User: The target is a bacterial RapZ C-terminal domain-containing protein.

Target sequence: MEIIKNGTGRLRVTLFSFGFKHGHPEADLVWDVRFLPNPYWVPALKEYSGLEQEVARYVLDNEAGQEFLRLVEPLVQFTLNHHHRAKREMIRLAIGCTGGRHRSVAVTEFLGRALARRDYCVEVFHRDIDKR

Starting minibinder: QSREELLEIADEAFQILNQKLDEYMEEDEDGEEEKTEEFKLLRKLGEALQDALQTKNLDNLKLSKSGNTKIVEFEGRRYILSVEDGKAVVTIEQ

This is the structural model for those sequences.
């Protein structure tokens, strides 16, 4: 017997980026990624966001970034798996850096892609991407 | 010191500098800090440290440490980096 619930029968995952200078988020899990290289002070990258491939490479294509991604992805999947099995309805995961435009955006985009094909309903947004 | 130890010092120095840049970002209301000579020097040092860490090439850096203080010589200047009371402290000497 297959029980079909309404459109909210799956774990709802809200995954978003934020900037600490713009206020702490309301979230169940918060991950501070300010240890990643800060592209804000690089003139060629400052005007872009973590949505741009060149910014994402600067932030993540280094030893610390690659190790972080290797560790955080399975940890997040493990965590969400167990909340899903416990029949939780929703979990909010926030990724933060200082301005919320570069490092946190890049990490959030990576995790959003990694989670996209699971049994979760994943919403991705970038809270502070257009702020100064 | 071994190459591995020097790379560790470079990484620690880079992390302190990265924190200093975040502190500038939180404190700089008008973007005026970006125009100071100090900021420009620290930006160049950050680029050099990151390049050295990615390529494993330390040829343009002289690195040492004393306790929690990291000392970097780069382009004729001596940079002294530490974290004091949770804040990045950077001193530039000739």

Reply: The structures and binding changes that follow are all computed, not measured.

User: Evaluate mutating the binder's leucine 21 to glycine. The leucine rests against target Trp41.

Reply: Predicted affinity increases, making this the baseline. Gly21 only grazes target Asn38, Tyr40 and Trp41, but binder Leu17 and Lys20 now reach Trp41, and binder Asn18 gains a backbone hydrogen bond to Asn38. Removing the side chain probably lets the first helix settle closer.

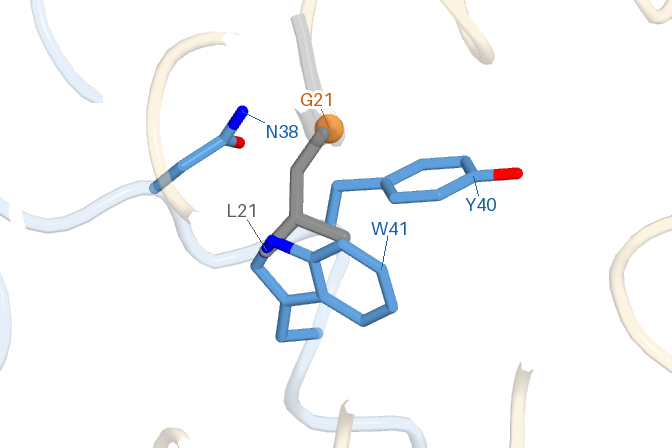
Leucine 21 to glycine beside target Asn38, Tyr40 and Trp41, with the old side chain gray, the new one orange and target residues blue. Dashes in these pictures mark polar contacts in a single prediction; the discussion ignores those that don't recur across predictions.

User: Tell me what glutamate 34 to leucine does. This loop residue hydrogen-bonds to target Tyr40 and forms a salt bridge with Lys46.

Reply: It leaves predicted affinity about unchanged, so the baseline stays. Leucine keeps only packing against Tyr40, suggesting those polar contacts are dispensable.

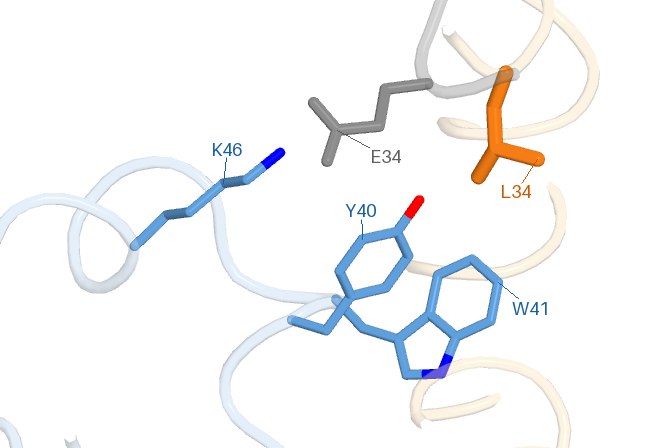
Glutamate 34 to leucine, with target Tyr40, Trp41 and Lys46.

User: What happens with aspartate 22 to histidine? From the first helix, the aspartate touches target Arg34, hydrogen-bonds to Asn38 and Thr98, and pairs with Arg103.

Reply: Binding likely drops sharply, and no reliable complex is predicted. Histidine is bulkier and lacks the negative charge that seems to suit a site flanked by arginines.

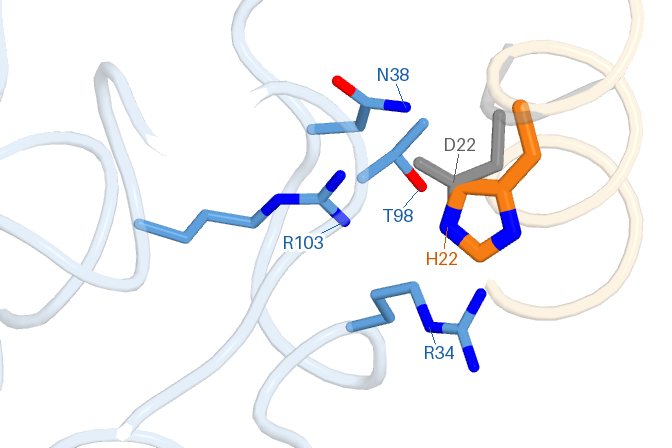
Aspartate 22 to histidine, overlaid on the baseline's pose, with target Arg34, Asn38, Thr98 and Arg103.

User: Aspartate 22 to histidine plus arginine 43 to leucine: good idea or bad? Arg43, in the second helix, lies against target Trp41 and Pro43.

Reply: Bad; predicted binding plunges, again without a dependable pose. The histidine does that alone, so this says little about leucine.

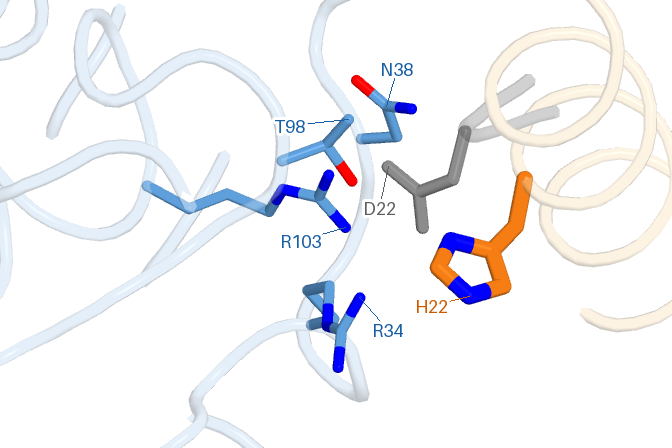
Aspartate 22 to histidine, with target Arg34, Asn38, Thr98 and Arg103.

User: Evaluate glutamine 15 to histidine with glutamate 34 to aspartate. Gln15 hydrogen-bonds to target Phe35's backbone, and Glu34 contacts Tyr40 and Lys46.

Reply: No discernible effect is predicted. His15 just brushes Phe35, Asp34 keeps only the Lys46 salt bridge, and binder Gln50 stops packing against target Tyr58. The lost contacts appear peripheral.

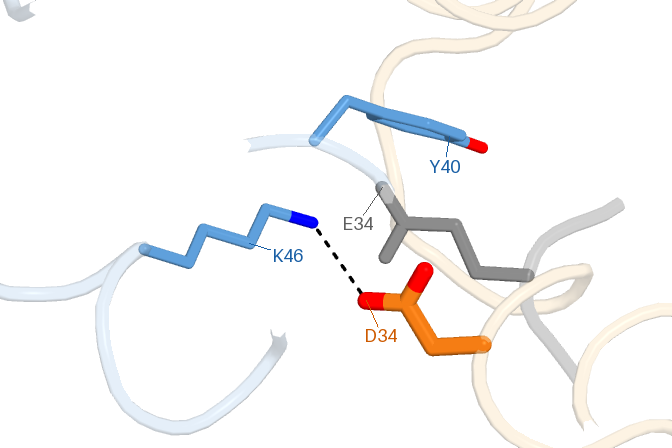
Glutamate 34 to aspartate, with target Tyr40 and Lys46.

User: Tell me what aspartate 22 to serine does at the site formed by target Arg34, Asn38, Thr98 and Arg103.

Reply: It greatly lowers predicted affinity, leaving the pose uncertain. Small, polar serine fares like histidine, so the missing carboxylate probably matters more than bulk.

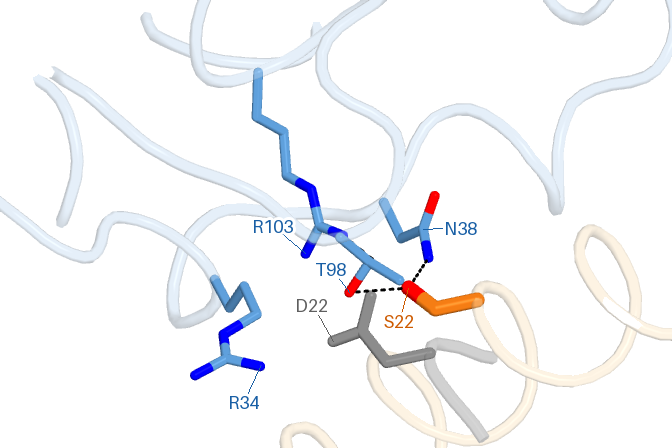
Aspartate 22 to serine, with target Arg34, Asn38, Thr98 and Arg103.

User: What happens with methionine 25 to glutamate and glutamate 47 to isoleucine? Met25 lies against target Tyr40 and Thr98, with a backbone hydrogen bond to Lys21. Glu47 has no lasting target contact.

Reply: Binding likely goes up, and both mutations enter the baseline. Glu25 keeps methionine's contacts, adding hydrogen bonds to target Asn38 and the Gly99 backbone and a salt bridge to Arg103. Ile47 stays clear of the target, and binder Gln15, Asn18 and Glu26 each lose a contact. A second acid at Arg103 is a plausible explanation, though neither mutation is tested alone.

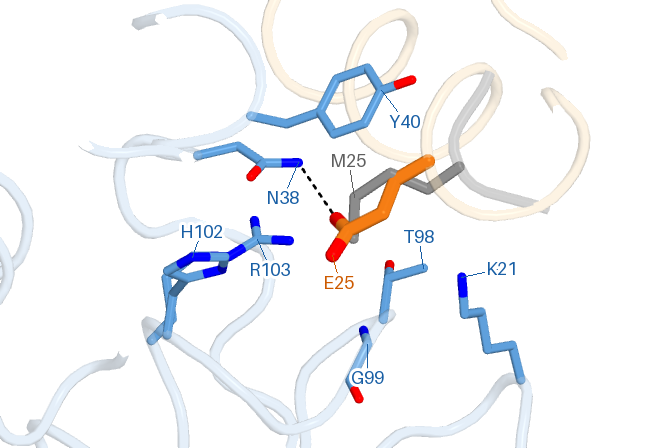
Methionine 25 to glutamate, with target Lys21, Asn38, Tyr40, Thr98, Gly99, His102 and Arg103.

User: Aspartate 28 to phenylalanine with aspartate 30 to tyrosine: good idea or bad? Both are in the loop, where Asp28 skims target Tyr40 and Asp30 holds no contact.

Reply: Bad; predicted binding drops. Phe28 finds no stable partner, while Tyr30 reaches target Lys46 and Arg132, and binder Glu33 picks up Tyr40 and Lys46. But Glu25 loses its bonds to Asn38 and Arg103, which may outweigh those gains.

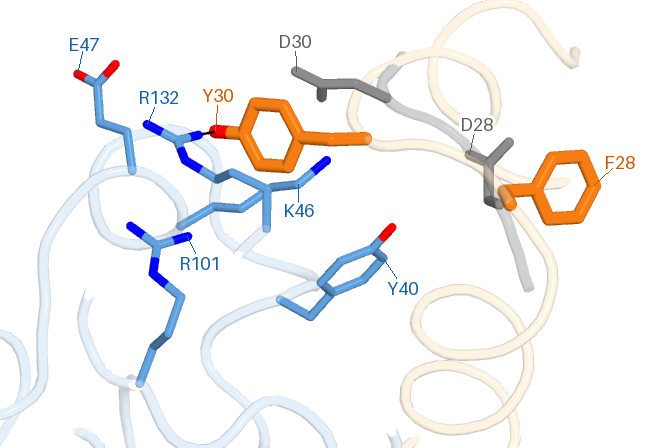
Aspartate 28 to phenylalanine and aspartate 30 to tyrosine, with target Tyr40, Lys46, Glu47, Arg101 and Arg132.

User: Evaluate arginine 43 to methionine, where the arginine leans on target Trp41 and Pro43.

Reply: Predicted affinity is essentially the same, so the baseline keeps arginine. Methionine covers the same two rings, suggesting that packing counts here more than charge.

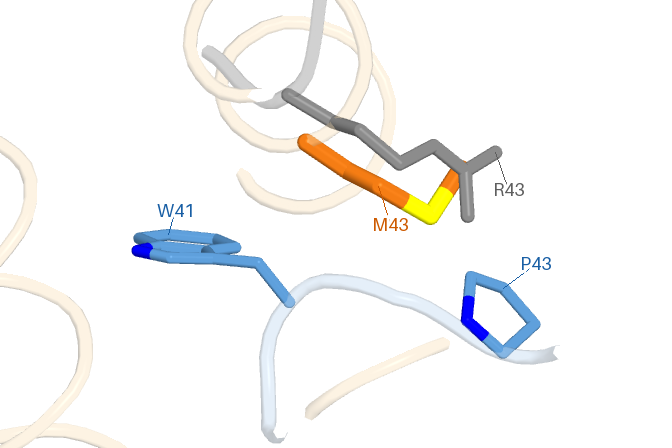
Arginine 43 to methionine, with target Trp41 and Pro43.

User: Tell me what leucine 17 to valine plus asparagine 18 to isoleucine does. Leu17's backbone bonds to target Trp41. Asn18 touches Pro37 and hydrogen-bonds to the backbone of Arg34, Leu36 and Asn38.

Reply: It leaves predicted affinity about level. Val17 keeps the backbone bond and packs against Trp41, while Ile18 retains only Pro37. Other contacts shift, and new hydrogen bonds from binder Gln15 and Asp28 may offset the losses.

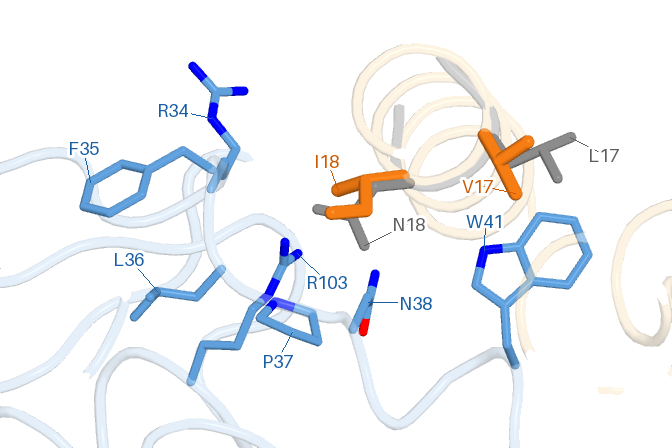
Leucine 17 to valine and asparagine 18 to isoleucine, with target Arg34 through Asn38, Trp41 and Arg103.

User: What happens with lysine 20 to glutamate and glutamate 29 to proline? Lys20 rests on target Trp41, and Glu29 hardly reaches Arg132.

Reply: Binding likely falls steeply, with no trustworthy pose. Glutamate may suit the tryptophan ring poorly, or proline may distort the loop; the two effects cannot be separated.

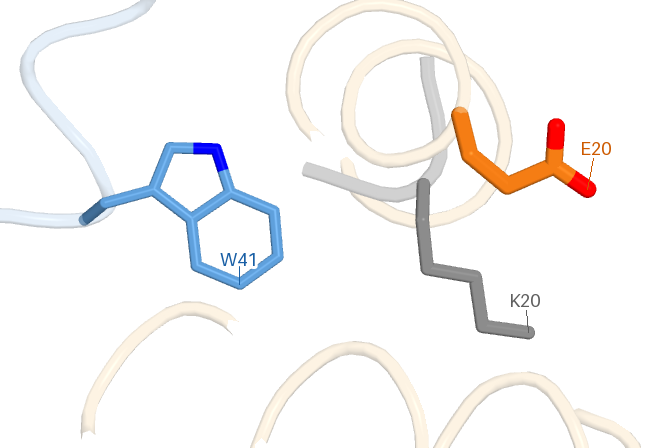
Lysine 20 to glutamate, with target Trp41.

User: Glutamate 29 to isoleucine, at that faint contact with target Arg132: good idea or bad?

Reply: Neither; predicted binding holds steady. Ile29 makes no persistent contact, so the glutamate probably contributes little.

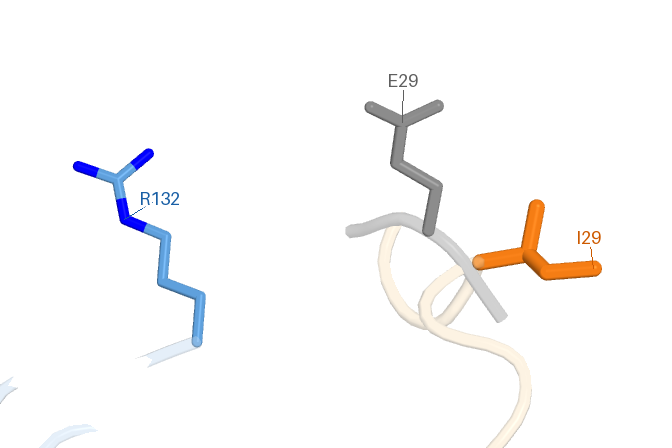
Glutamate 29 to isoleucine, with target Arg132.

User: Evaluate leucine 17 to alanine, where the backbone bonds to target Trp41.

Reply: No clear change is predicted. Alanine scarcely meets Trp41, and binder Lys20, Tyr24 and Glu34 lose some packing, while Gln15 and Asp28 gain hydrogen bonds. A large side chain seems unnecessary at 17.

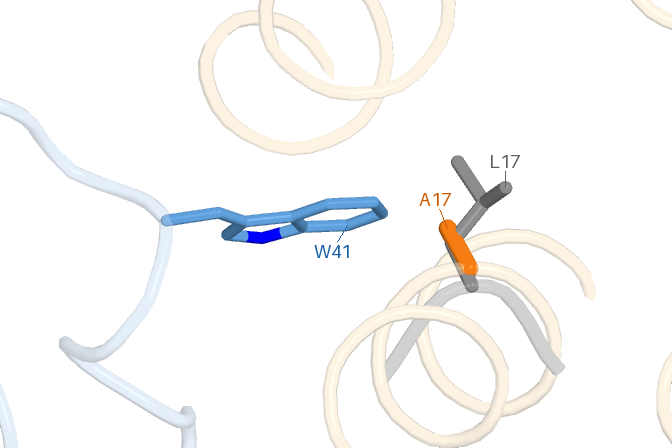
Leucine 17 to alanine, with target Trp41.

User: Tell me what glutamine 50 to leucine does. It sits in the second helix, against target Tyr58.

Reply: Predicted affinity stays much the same. Leucine also packs against Tyr58, so either side chain apparently serves. New hydrogen bonds from binder Asp28 and Gln54 bring no evident benefit.

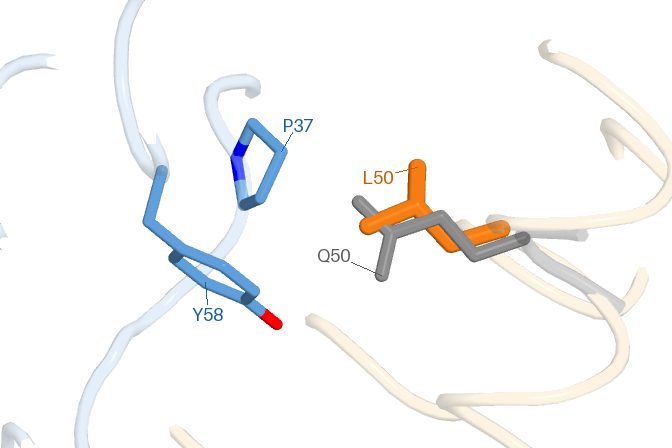
Glutamine 50 to leucine, with target Pro37 and Tyr58.

User: What happens with arginine 43 to methionine plus glycine 46 to tyrosine? Arg43 touches target Trp41 and Pro43, while Gly46, a helical turn along, has no regular partner.

Reply: Binding likely goes up, and the baseline takes both. Met43 keeps its predecessor's contacts, and Tyr46 packs against Trp41 and hydrogen-bonds to target Asn38's backbone. Since methionine alone makes little difference, tyrosine probably supplies the gain by filling empty space.

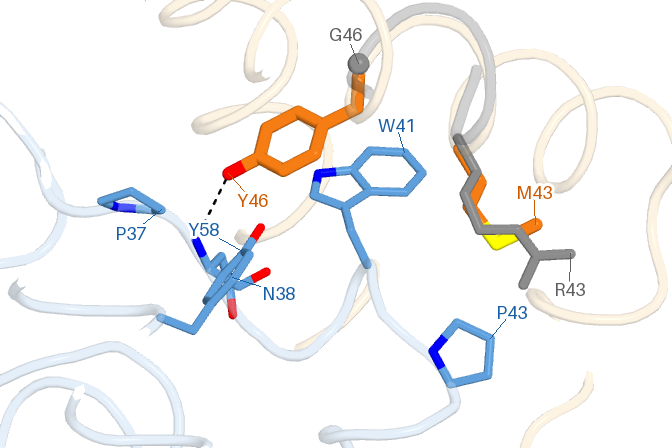
Arginine 43 to methionine and glycine 46 to tyrosine, with target Pro37, Asn38, Trp41, Pro43 and Tyr58.

User: Glutamate 25 to phenylalanine with glutamate 34 to lysine: good idea or bad? Glu25 contacts target Lys21, Asn38, Tyr40, Thr98, Gly99 and Arg103, and Glu34 pairs with Lys46.

Reply: Bad; predicted binding falls drastically, and no convincing complex emerges. Phenylalanine may crowd a polar site, and lysine may repel Lys46. Position 34's earlier tolerance points toward 25, but a positive charge is never tested there alone.

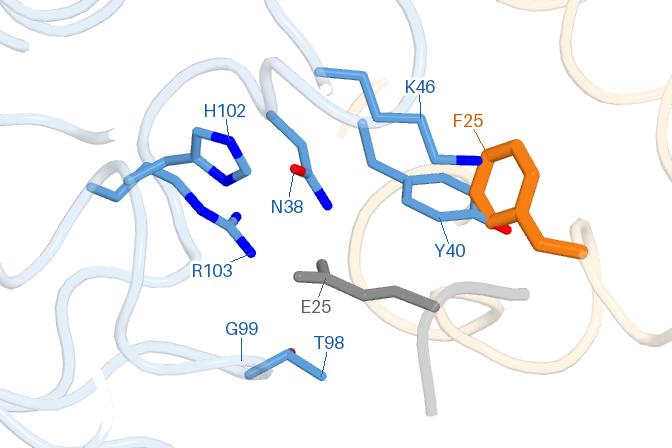
Glutamate 25 to phenylalanine, overlaid on the baseline's pose, with target Asn38, Tyr40, Lys46, Thr98, Gly99, His102 and Arg103.

User: Evaluate asparagine 18 to methionine. The asparagine now hydrogen-bonds to the backbone of target Arg34, Phe35, Leu36 and Asn38.

Reply: No discernible effect is predicted, and the baseline stands. Met18 lies along target Phe35, Leu36 and Pro37. Binder Tyr46 gains a hydrogen bond to Tyr58, while Phe14 and Lys20 lose packing. As with isoleucine, nonpolar contact may help make up for the missing bonds.

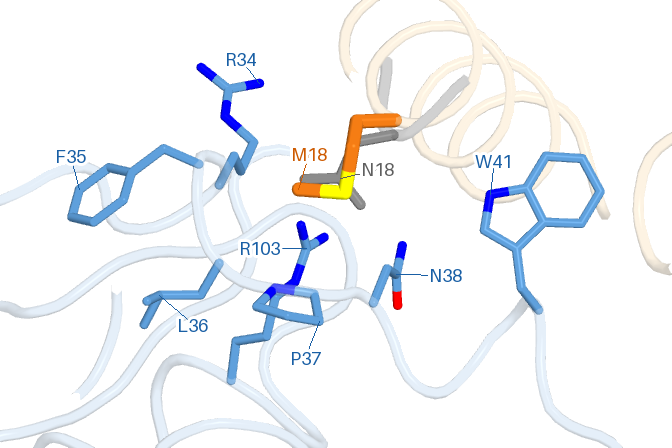
Asparagine 18 to methionine, with target Arg34 through Asn38, Trp41 and Arg103.

User: Which design comes out best, and what does this target want?

Reply: The best carries leucine 21 to glycine, methionine 25 to glutamate, arginine 43 to methionine, glycine 46 to tyrosine and glutamate 47 to isoleucine. It is predicted to bind far better than the start, with a confidently modelled interface.

Final sequence: QSREELLEIADEAFQILNQKGDEYEEEDEDGEEEKTEEFKLLMKLYIALQDALQTKNLDNLKLSKSGNTKIVEFEGRRYILSVEDGKAVVTIEQ

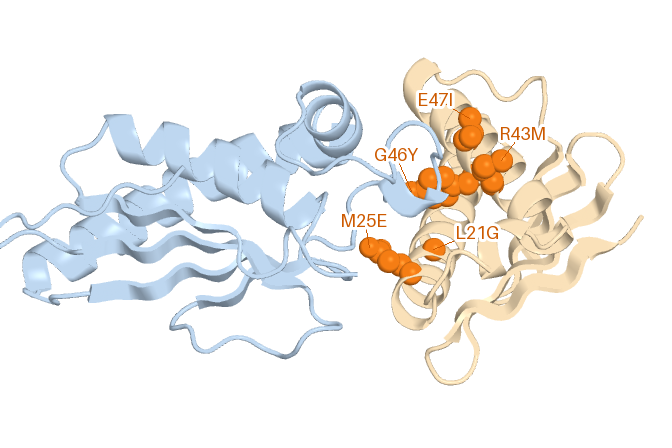
The final complex, with the target pale blue, the binder pale orange and side chains that differ from the start as orange spheres.

The predictions favor acidic side chains facing target Arg103, Asn38 and Thr98: above all aspartate at binder position 22, and probably glutamate at 25. Around target Trp41, they favor glycine at 21, tyrosine at 46 and a long packing side chain at 43. Binder positions 15, 17, 18, 29, 34 and 50 accept some substitutions without predicted gain.

They argue against replacing Asp22, and against adding aromatics at both 28 and 30, which costs Glu25 its salt bridge. Glu20 with Pro29, and Phe25 with Lys34, are also pairs to avoid, though neither loss can be pinned on one mutation.